Minibinder design against a Desulfomicrobium WGR domain-containing protein

The surface that the binder covers on its target, a WGR domain-containing protein from Desulfomicrobium, has two parts. One is a set of strands bearing tryptophans among lysines and arginines. The other runs along a helix, where hydrophobic side chains lie beside charged ones.

The target sequence, possibly one domain of the protein: MTSVLQAMAANPSYLTNCAHPPSVRLEKPTPHGGKFWKAVAHPNGLALQWGRLNTAGQGRVLDIPRCAQGNPVQEMMDRALAKINEGYGLCSVTT

The starting binder, 63 residues long: QEEEYTLEEYYDDNYGGEEAELRYRRKKKNNPRIRMWRRMMRASGSPSLAAALAFLARAAAAA

In silico complex, binder last:
């Protein structure tokens, strides 16, 4: 699992046919039952999903030109770090 | 009303409107964790995803 991710990191031009795209899930407690933020870094874009806990929420896909350095993993990290600064906690990482 | 409770979550920074993207850019500009992460990216050229996720986990634990 980490070897696929290491191959992505070792090859800067790699926007890849990864069968298991990396994903992260963050959650934040709120007075209204909490909210989540989730991202999946596909080779061709970053899939975002967010909303109230235990709901499907809203979804958006950022295509490559909207991703930092054309890299969905880098954009996912930028956005996840912004959410952590807002008080979200890291719940899971899937690779 | 239910719509009022979800309005902020619906228009979160990830919503595709220009206003939401501008809010995200301001938050990113003022975020020392993102600046440190980007410095790490430049220094290593392309860190492994494992290194990136470890950085994220450390940031979450410190927050």
């Amino acid at each position: 699992m980490t070897s696929v991710l290491q191959a992505m990191a070792a090859n800067p031009s790699y926007l890849t046919n990864c069968a298991h795209p990396p994903s992260v899930r963050l959650e934040k407690p709120t007075p209204h039952g909490g909210k989540f933020w989730k991202a999946v870094a596909h080779p061709n874009g970053l899939a975002l999903q967010w909303g109230r806990l235990n709901t499907a929420g809203q979804g958006r896909v950022l295509d490559i030109p909207r991703c930092a350095q054309g890299n969905p993993v880098q954009e996912m990290m930028d956005r996840a770090l912004a959410k952590i600064n807002e008080g979200y906690g890291l719940c899971s990482v899937t690779t | 009303q239910e719509e009022e409770y979800t309005l902020e979550e619906y228009y979160d920074d990830n919503y595709g409107g220009e206003e939401a993207e501008l809010r995200y850019r301001r938050k990113k500009k003022n975020n020392p964790r993102i600046r440190m992460w980007r410095r790490m990216m430049r220094a290593s050229g392309s860190p492994s995803l494992a290194a990136a996720l470890a950085f994220l986990a450390r940031a979450a634990a410190a927050a």

All structures and effects described here come from computational prediction, not measurement, and real binding may differ.

The binder has four helices. At the start, helix 1 lies near target Trp37 and Trp50, helix 2 pairs with charged residues, and helices 3 and 4 cover target Met77 and Leu81. Each design makes substitutions in the incumbent, the best binder so far, and is compared with it. Substitutions carry forward only when their design becomes the incumbent.

Design 1 makes Gly17Thr, at a loop position without steady target contact, and Leu49Val in helix 4, where leucine touches target Leu5, Pro22 and Val73. In this binder, the pair is predicted to boost binding, and the design becomes the incumbent. Valine keeps only the contact with target Pro22. Binder Tyr15 now rests on target Trp50, which loses a backbone hydrogen bond with binder Glu9. These changes do not clearly explain the gain.

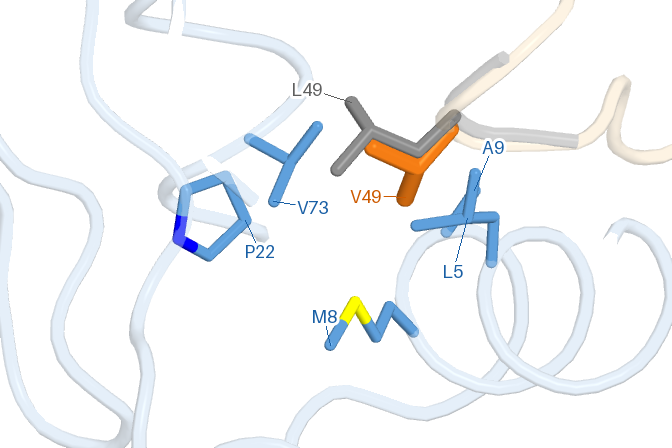
Leu49Val near target Leu5, Pro22 and Val73, with the old side chain gray, the new one orange and target residues blue. Each close-up shows one of several predicted models, with close polar atoms joined by dashes; the discussion ignores those that don't recur across predictions.

Design 2 combines Pro47Tyr, at a loop position with no lasting contact, and Ala59Phe in helix 4, where alanine grazes target Leu81 and Ile84. Predicted affinity decreases sharply from that of the incumbent. The binder cannot be placed reliably, so causes are speculative: the loop may need proline's rigidity, or phenylalanine may be too large.

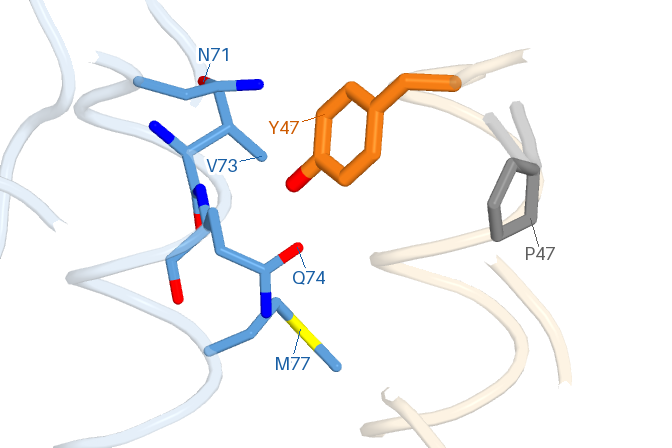
Pro47Tyr with target Asn71, Val73, Gln74 and Met77.

Design 3 makes Tyr10Trp, Arg38Glu and Leu56Glu. The tyrosine in helix 1 has no steady contact, the arginine in helix 3 forms a salt bridge with target Asp78, and the leucine in helix 4 sits among target Val24, Met77, Ala80, Leu81 and Ile84. Modeling suggests that these substitutions greatly loosen binding. No dependable complex emerges. Plausibly one glutamate repels target Asp78 while the other puts a charge in a hydrophobic pocket.

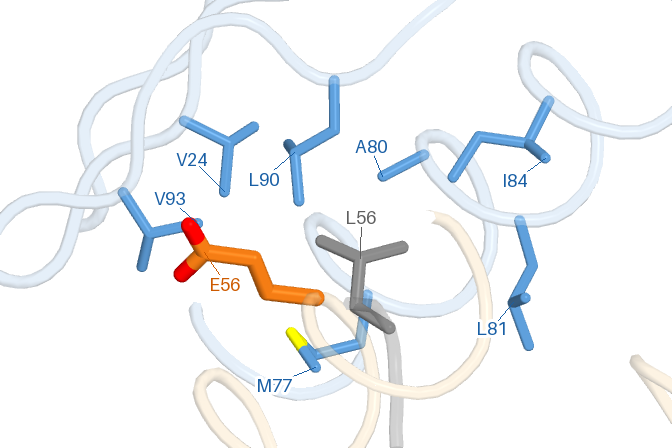
Leu56Glu with target Val24, Met77, Ala80, Leu81 and Ile84.

Design 4 pairs Glu21Asp in helix 2, where glutamate bridges to target Arg60 and Arg79, with Ala52Pro in helix 4, where alanine touches target Met77. Together they are expected to reduce binding severely. The binder's position becomes uncertain. Proline probably disrupts the helix, and aspartate may fall short of the arginines.

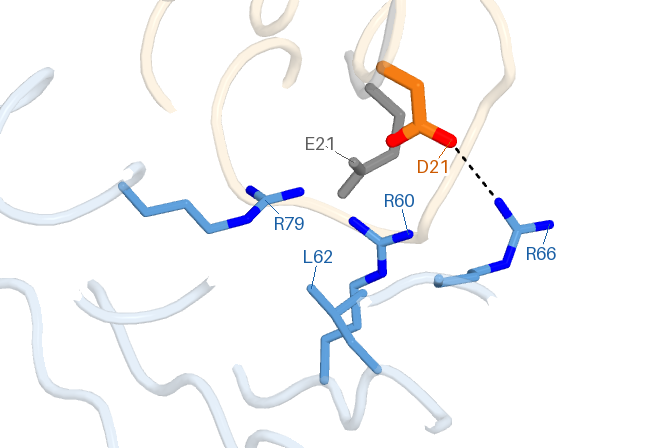
Glu21Asp with target Arg60, Arg66 and Arg79.

Design 5 replaces the same bridging glutamate through Glu21Trp and adds Val49Ile, where valine touches target Pro22. Computed affinity falls far below the incumbent's. There is no trustworthy structure to inspect. Losing the charge that pairs with two arginines is a likely cause, though the larger isoleucine may contribute.

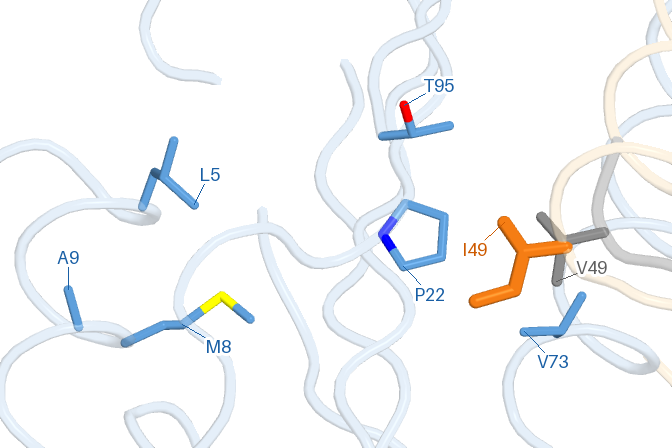
Val49Ile with target Leu5, Pro22 and Val73.

Design 6 makes only Glu9Asp in helix 1, where glutamate brushes target Thr30 and Lys35. The modeled complex suggests much tighter binding, and this design becomes the incumbent. Aspartate forms a salt bridge with target Lys35, and the binder shifts. Its Tyr15 gains a hydrogen bond to target Trp37, while its Glu21 lets go of target Arg60. The shorter side chain seems to hold the charge where the lysine can use it.

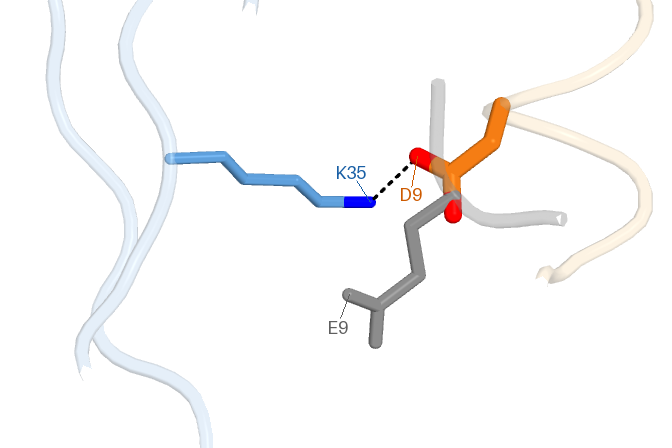
Glu9Asp beside target Lys35, with the old binder overlaid on the new pose.

Design 7 makes Leu22Glu, at a helix 2 position without steady contact, plus Arg33Tyr and Trp37Phe in helix 3. The arginine touches target Ile84 and hydrogen bonds to target Asn85; the tryptophan covers target Met77 and Leu81 and hydrogen bonds to target Asp78. The set is predicted to boost binding, giving a new incumbent. Both hydrogen bonds go, but phenylalanine keeps the packing and tyrosine lies on target Leu81 and Ile84. Hydrophobic coverage may matter more here than those bonds, though no one substitution can be credited.

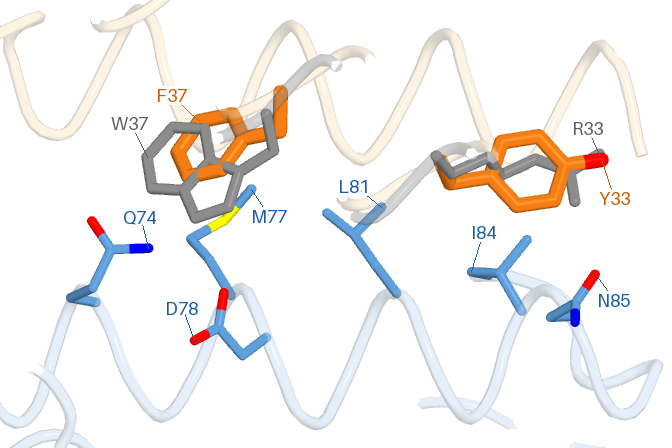
Trp37Phe and Arg33Tyr with target Met77, Asp78, Leu81, Ile84 and Asn85.

Design 8 makes Tyr15Glu, Arg23Tyr and Ser44Asn. Of the old residues, only the loop tyrosine has steady contacts: it lies against target Leu48 and Trp50, hydrogen bonds to target Trp37 and makes a backbone hydrogen bond with target Arg60. Predicted affinity decreases greatly. Glutamate keeps most of these contacts and adds salt bridges to target Arg79 and Lys83, but the binder shifts and its Glu3 loses hydrogen bonds to target Thr30 and His32. The new bridges may not repay the cost of stripping water from a carboxylate.

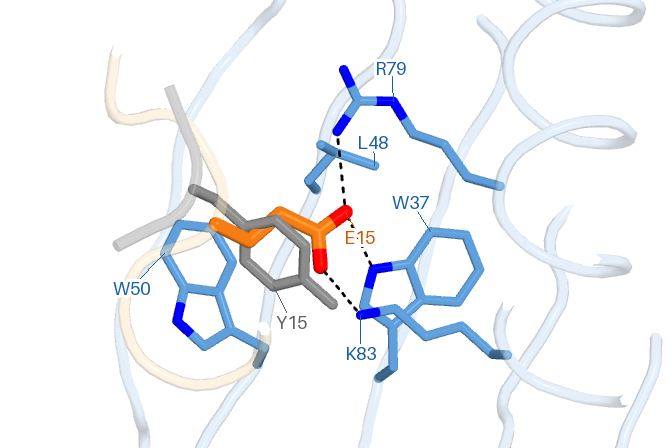
Tyr15Glu with target Trp37, Trp50, Arg79 and Lys83, the old binder overlaid on the new pose.

Design 9 joins Tyr15Glu to Glu8Asp in helix 1, where glutamate bridges to target Lys28 and Lys35 and lies against target Glu86. The modeled complex points to far looser binding than the incumbent's. The new aspartate holds no steady contact, perhaps for lack of reach. Binder Glu15 forms the same two salt bridges, and the binder again shifts and loses contacts near its N terminus.

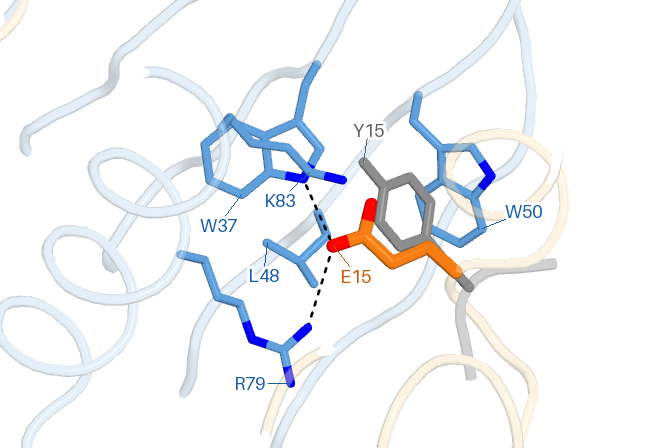
Tyr15Glu with target Trp37, Leu48 and Trp50, the old binder overlaid on the new pose.

Design 10 makes Ile34Trp in helix 3, where isoleucine touches target Asp78 and Leu81, and Ala57Leu in helix 4, where alanine just reaches target Leu90. In this binder, they are predicted to reduce binding markedly. Leucine settles on target Leu90, but tryptophan loses target Leu81, and binder Arg38 no longer bridges to target Asp78. The large ring may disturb the fit of helix 3.

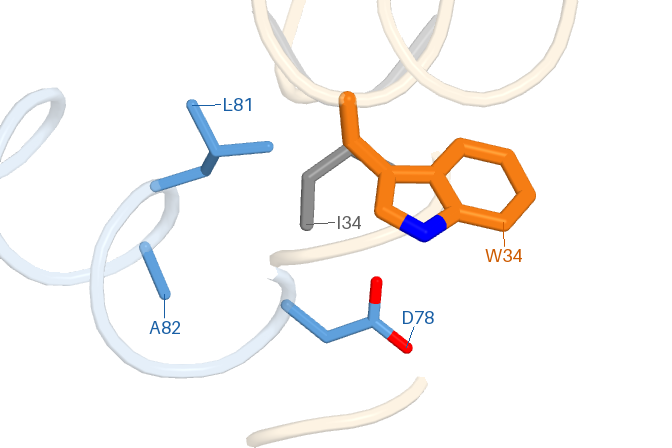
Ile34Trp with target Asp78, Leu81 and Ala82.

Design 11 combines Asn31Thr and Tyr33Gln. The loop asparagine hydrogen bonds to the backbone of target Leu81 and touches target Asn85, while the tyrosine covers target Leu81 and Ile84. Computed affinity drops steeply. Threonine lacks the hydrogen bond, and glutamine touches only target Leu81. Either loss could weaken the hold on this end of the target helix.

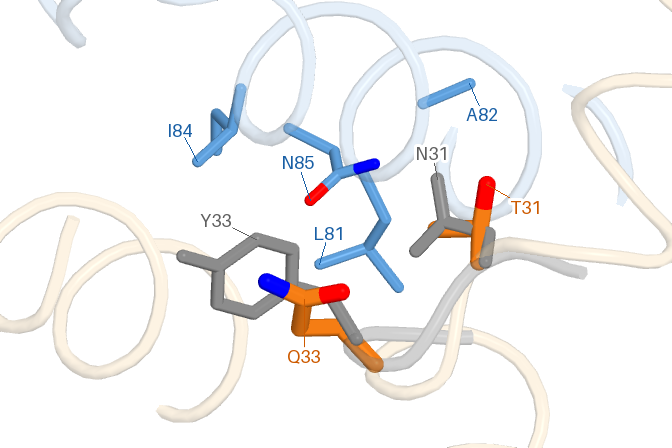
Asn31Thr and Tyr33Gln with target Leu81, Ile84 and Asn85.

Design 12 repeats Glu8Asp and Tyr15Glu, at the residues facing the target's lysines and tryptophans, and adds Asn30Lys at a helix 2 position without steady contact. Modeling suggests much looser binding. The lysine finds no partner, binder Asp8 is disengaged, and the binder shifts. Tyr15Glu is common to three such results, which suggests the site prefers tyrosine, although it is never tested alone.

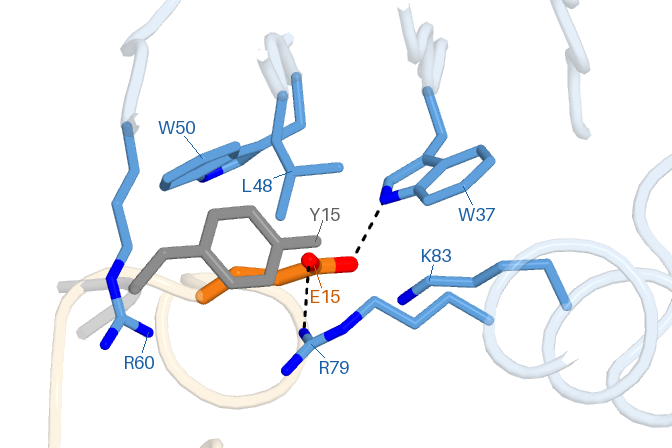
Tyr15Glu with target Trp37, Trp50, Arg60, Arg79 and Lys83.

Design 13 makes Ala52Gln and Ala59Val in helix 4. The first alanine touches target Met77, and the second skims target Leu81 and Ile84. The pair is expected to boost binding, and the design becomes the incumbent. Glutamine stays on target Met77, valine packs against target Leu81, and binder Ala60 regains contact with target Leu90. Valine may fill a space too small for the phenylalanine of design 2, but its effect cannot be separated from glutamine's.

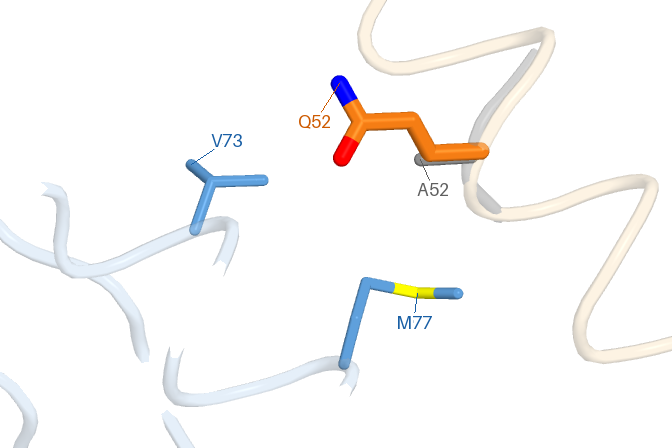
Ala52Gln with target Val73 and Met77, the old binder overlaid on the new pose.

Design 14 makes only Asp9Glu, where aspartate now bridges to target Lys35 and Arg52. Predicted affinity decreases greatly relative to the incumbent. Glutamate forms neither bridge, and binder Glu3 loses its hold on target Thr30 and His32. This mirrors design 6: with the charge unchanged, one extra methylene apparently misplaces the carboxylate.

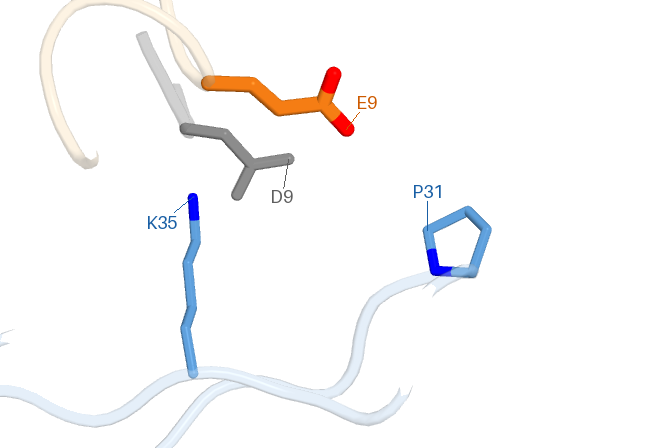
Asp9Glu with target Pro31 and Lys35, the old binder overlaid on the new pose.

Design 15 makes Asp12Val, Tyr24Gln and Phe37Ile, in helices 1, 2 and 3 respectively. The aspartate touches target Trp50 and bridges to target Lys83, the tyrosine lies on target Arg79, and the phenylalanine covers target Met77 and Leu81. Modeling suggests that binding loosens drastically. No reliable arrangement is found, perhaps because a salt bridge and two aromatic contacts are removed at once.

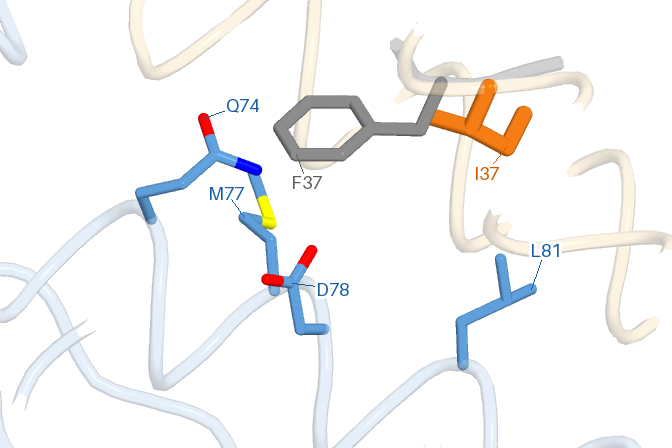
Phe37Ile with target Gln74, Met77, Asp78 and Leu81.

Design 16 makes Gln52Val and Leu53Trp in helix 4, where glutamine touches target Met77 and leucine touches target Met8 and Val93. They are predicted to reduce binding strongly. Valine keeps its neighbor, and tryptophan reaches target Pro22, Val24, Met76 and Val93. However, binder Val49 leaves target Pro22, and binder Glu3 and Asp9 lose their bridges to target Arg52. Added bulk at one end of the interface may unsettle the other.

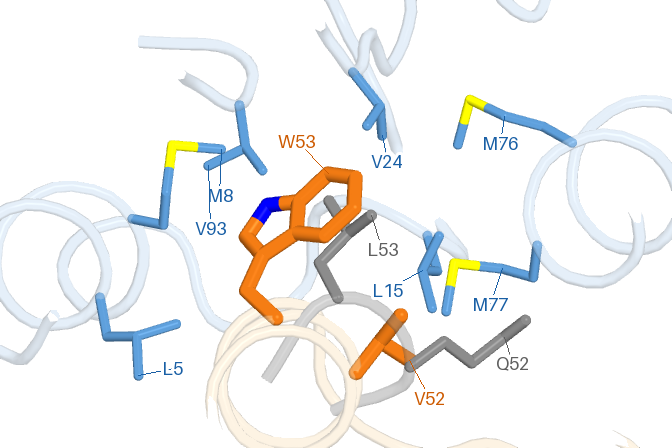
Leu53Trp and Gln52Val with target Met8, Val24, Met76, Met77 and Val93.

Design 17 pairs Gln1Thr, where the terminal glutamine brushes target His32, with Val49Phe, where valine touches target Pro22 and Val73. Computed affinity is far lower than the incumbent's. Threonine rests on the histidine and phenylalanine adds target Met76 and Thr95, while binder Leu56 loses target Val24. The contacts give no clear explanation, though the ring may wedge helix 4 out of place.

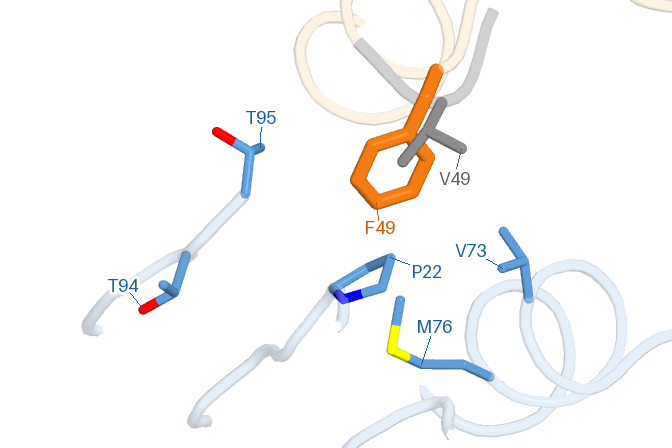
Val49Phe with target Pro22, Val73, Met76 and Thr95.

Design 18 makes Tyr15Gly, where tyrosine engages target Trp37, Leu48, Trp50 and Arg60, and Ala50Pro in helix 4, where alanine touches target Leu15. The modeled complex suggests much looser binding. Glycine keeps only the backbone hydrogen bond with target Arg60, proline has no steady contact, and the binder shifts. Losing the ring is a likely cause, and proline may also distort its helix.

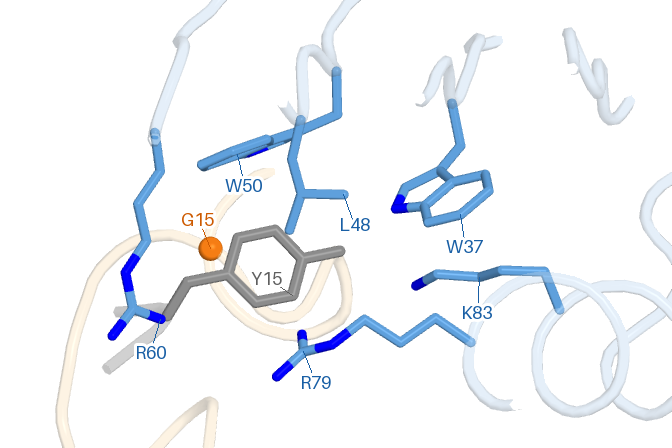
Tyr15Gly with target Trp37, Leu48, Trp50 and Arg60.

The best binder overall is design 13, whose interface is modeled with confidence and whose predicted binding is far stronger than at the start. It carries Glu9Asp, Gly17Thr, Leu22Glu, Arg33Tyr, Trp37Phe, Leu49Val, Ala52Gln and Ala59Val.

Its sequence: QEEEYTLEDYYDDNYGTEEAEERYRRKKKNNPYIRMFRRMMRASGSPSVAAQLAFLARVAAAA

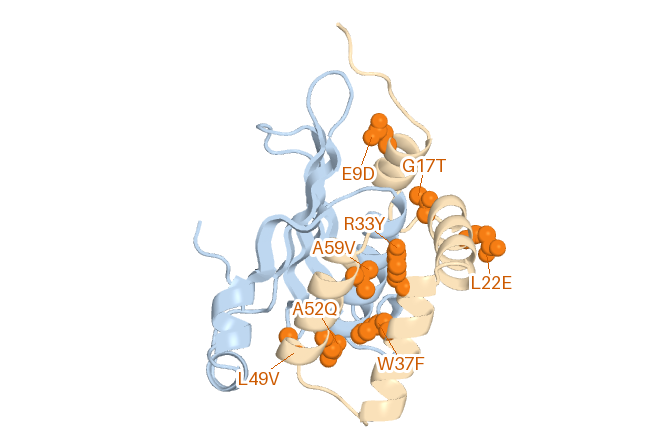
The whole final complex, with the target pale blue, the binder pale orange and side chains that differ from the start as orange spheres.

Against the target's basic residues, the predictions favor acidic side chains of suitable length. The clearest case is binder Asp9, which pairs with target Lys35 and Arg52 and is the only position changed alone. Less direct evidence supports keeping binder Glu8, Asp12 and Glu21 opposite target Lys28, Lys83 and Arg79, and binder Tyr15 against target Trp37, Leu48 and Trp50.

Around target Met77, Leu81 and Ile84, the predictions favor a close hydrophobic fit, with aromatic rings at binder positions 33 and 37 and aliphatic side chains at 34, 56 and 59. Binder Asn31 and Arg38 border this patch with a hydrogen bond and a salt bridge, and binder Val49 and Leu53 extend it with modest bulk. Designs fare poorly when they put large rings at binder positions 21, 34, 47, 49, 53 or 59, glutamate at 9, 15, 38 or 56, or proline in helix 4, though most of these changes come with others. Extra contacts alone do not reliably improve predicted binding, especially when existing ones are lost elsewhere.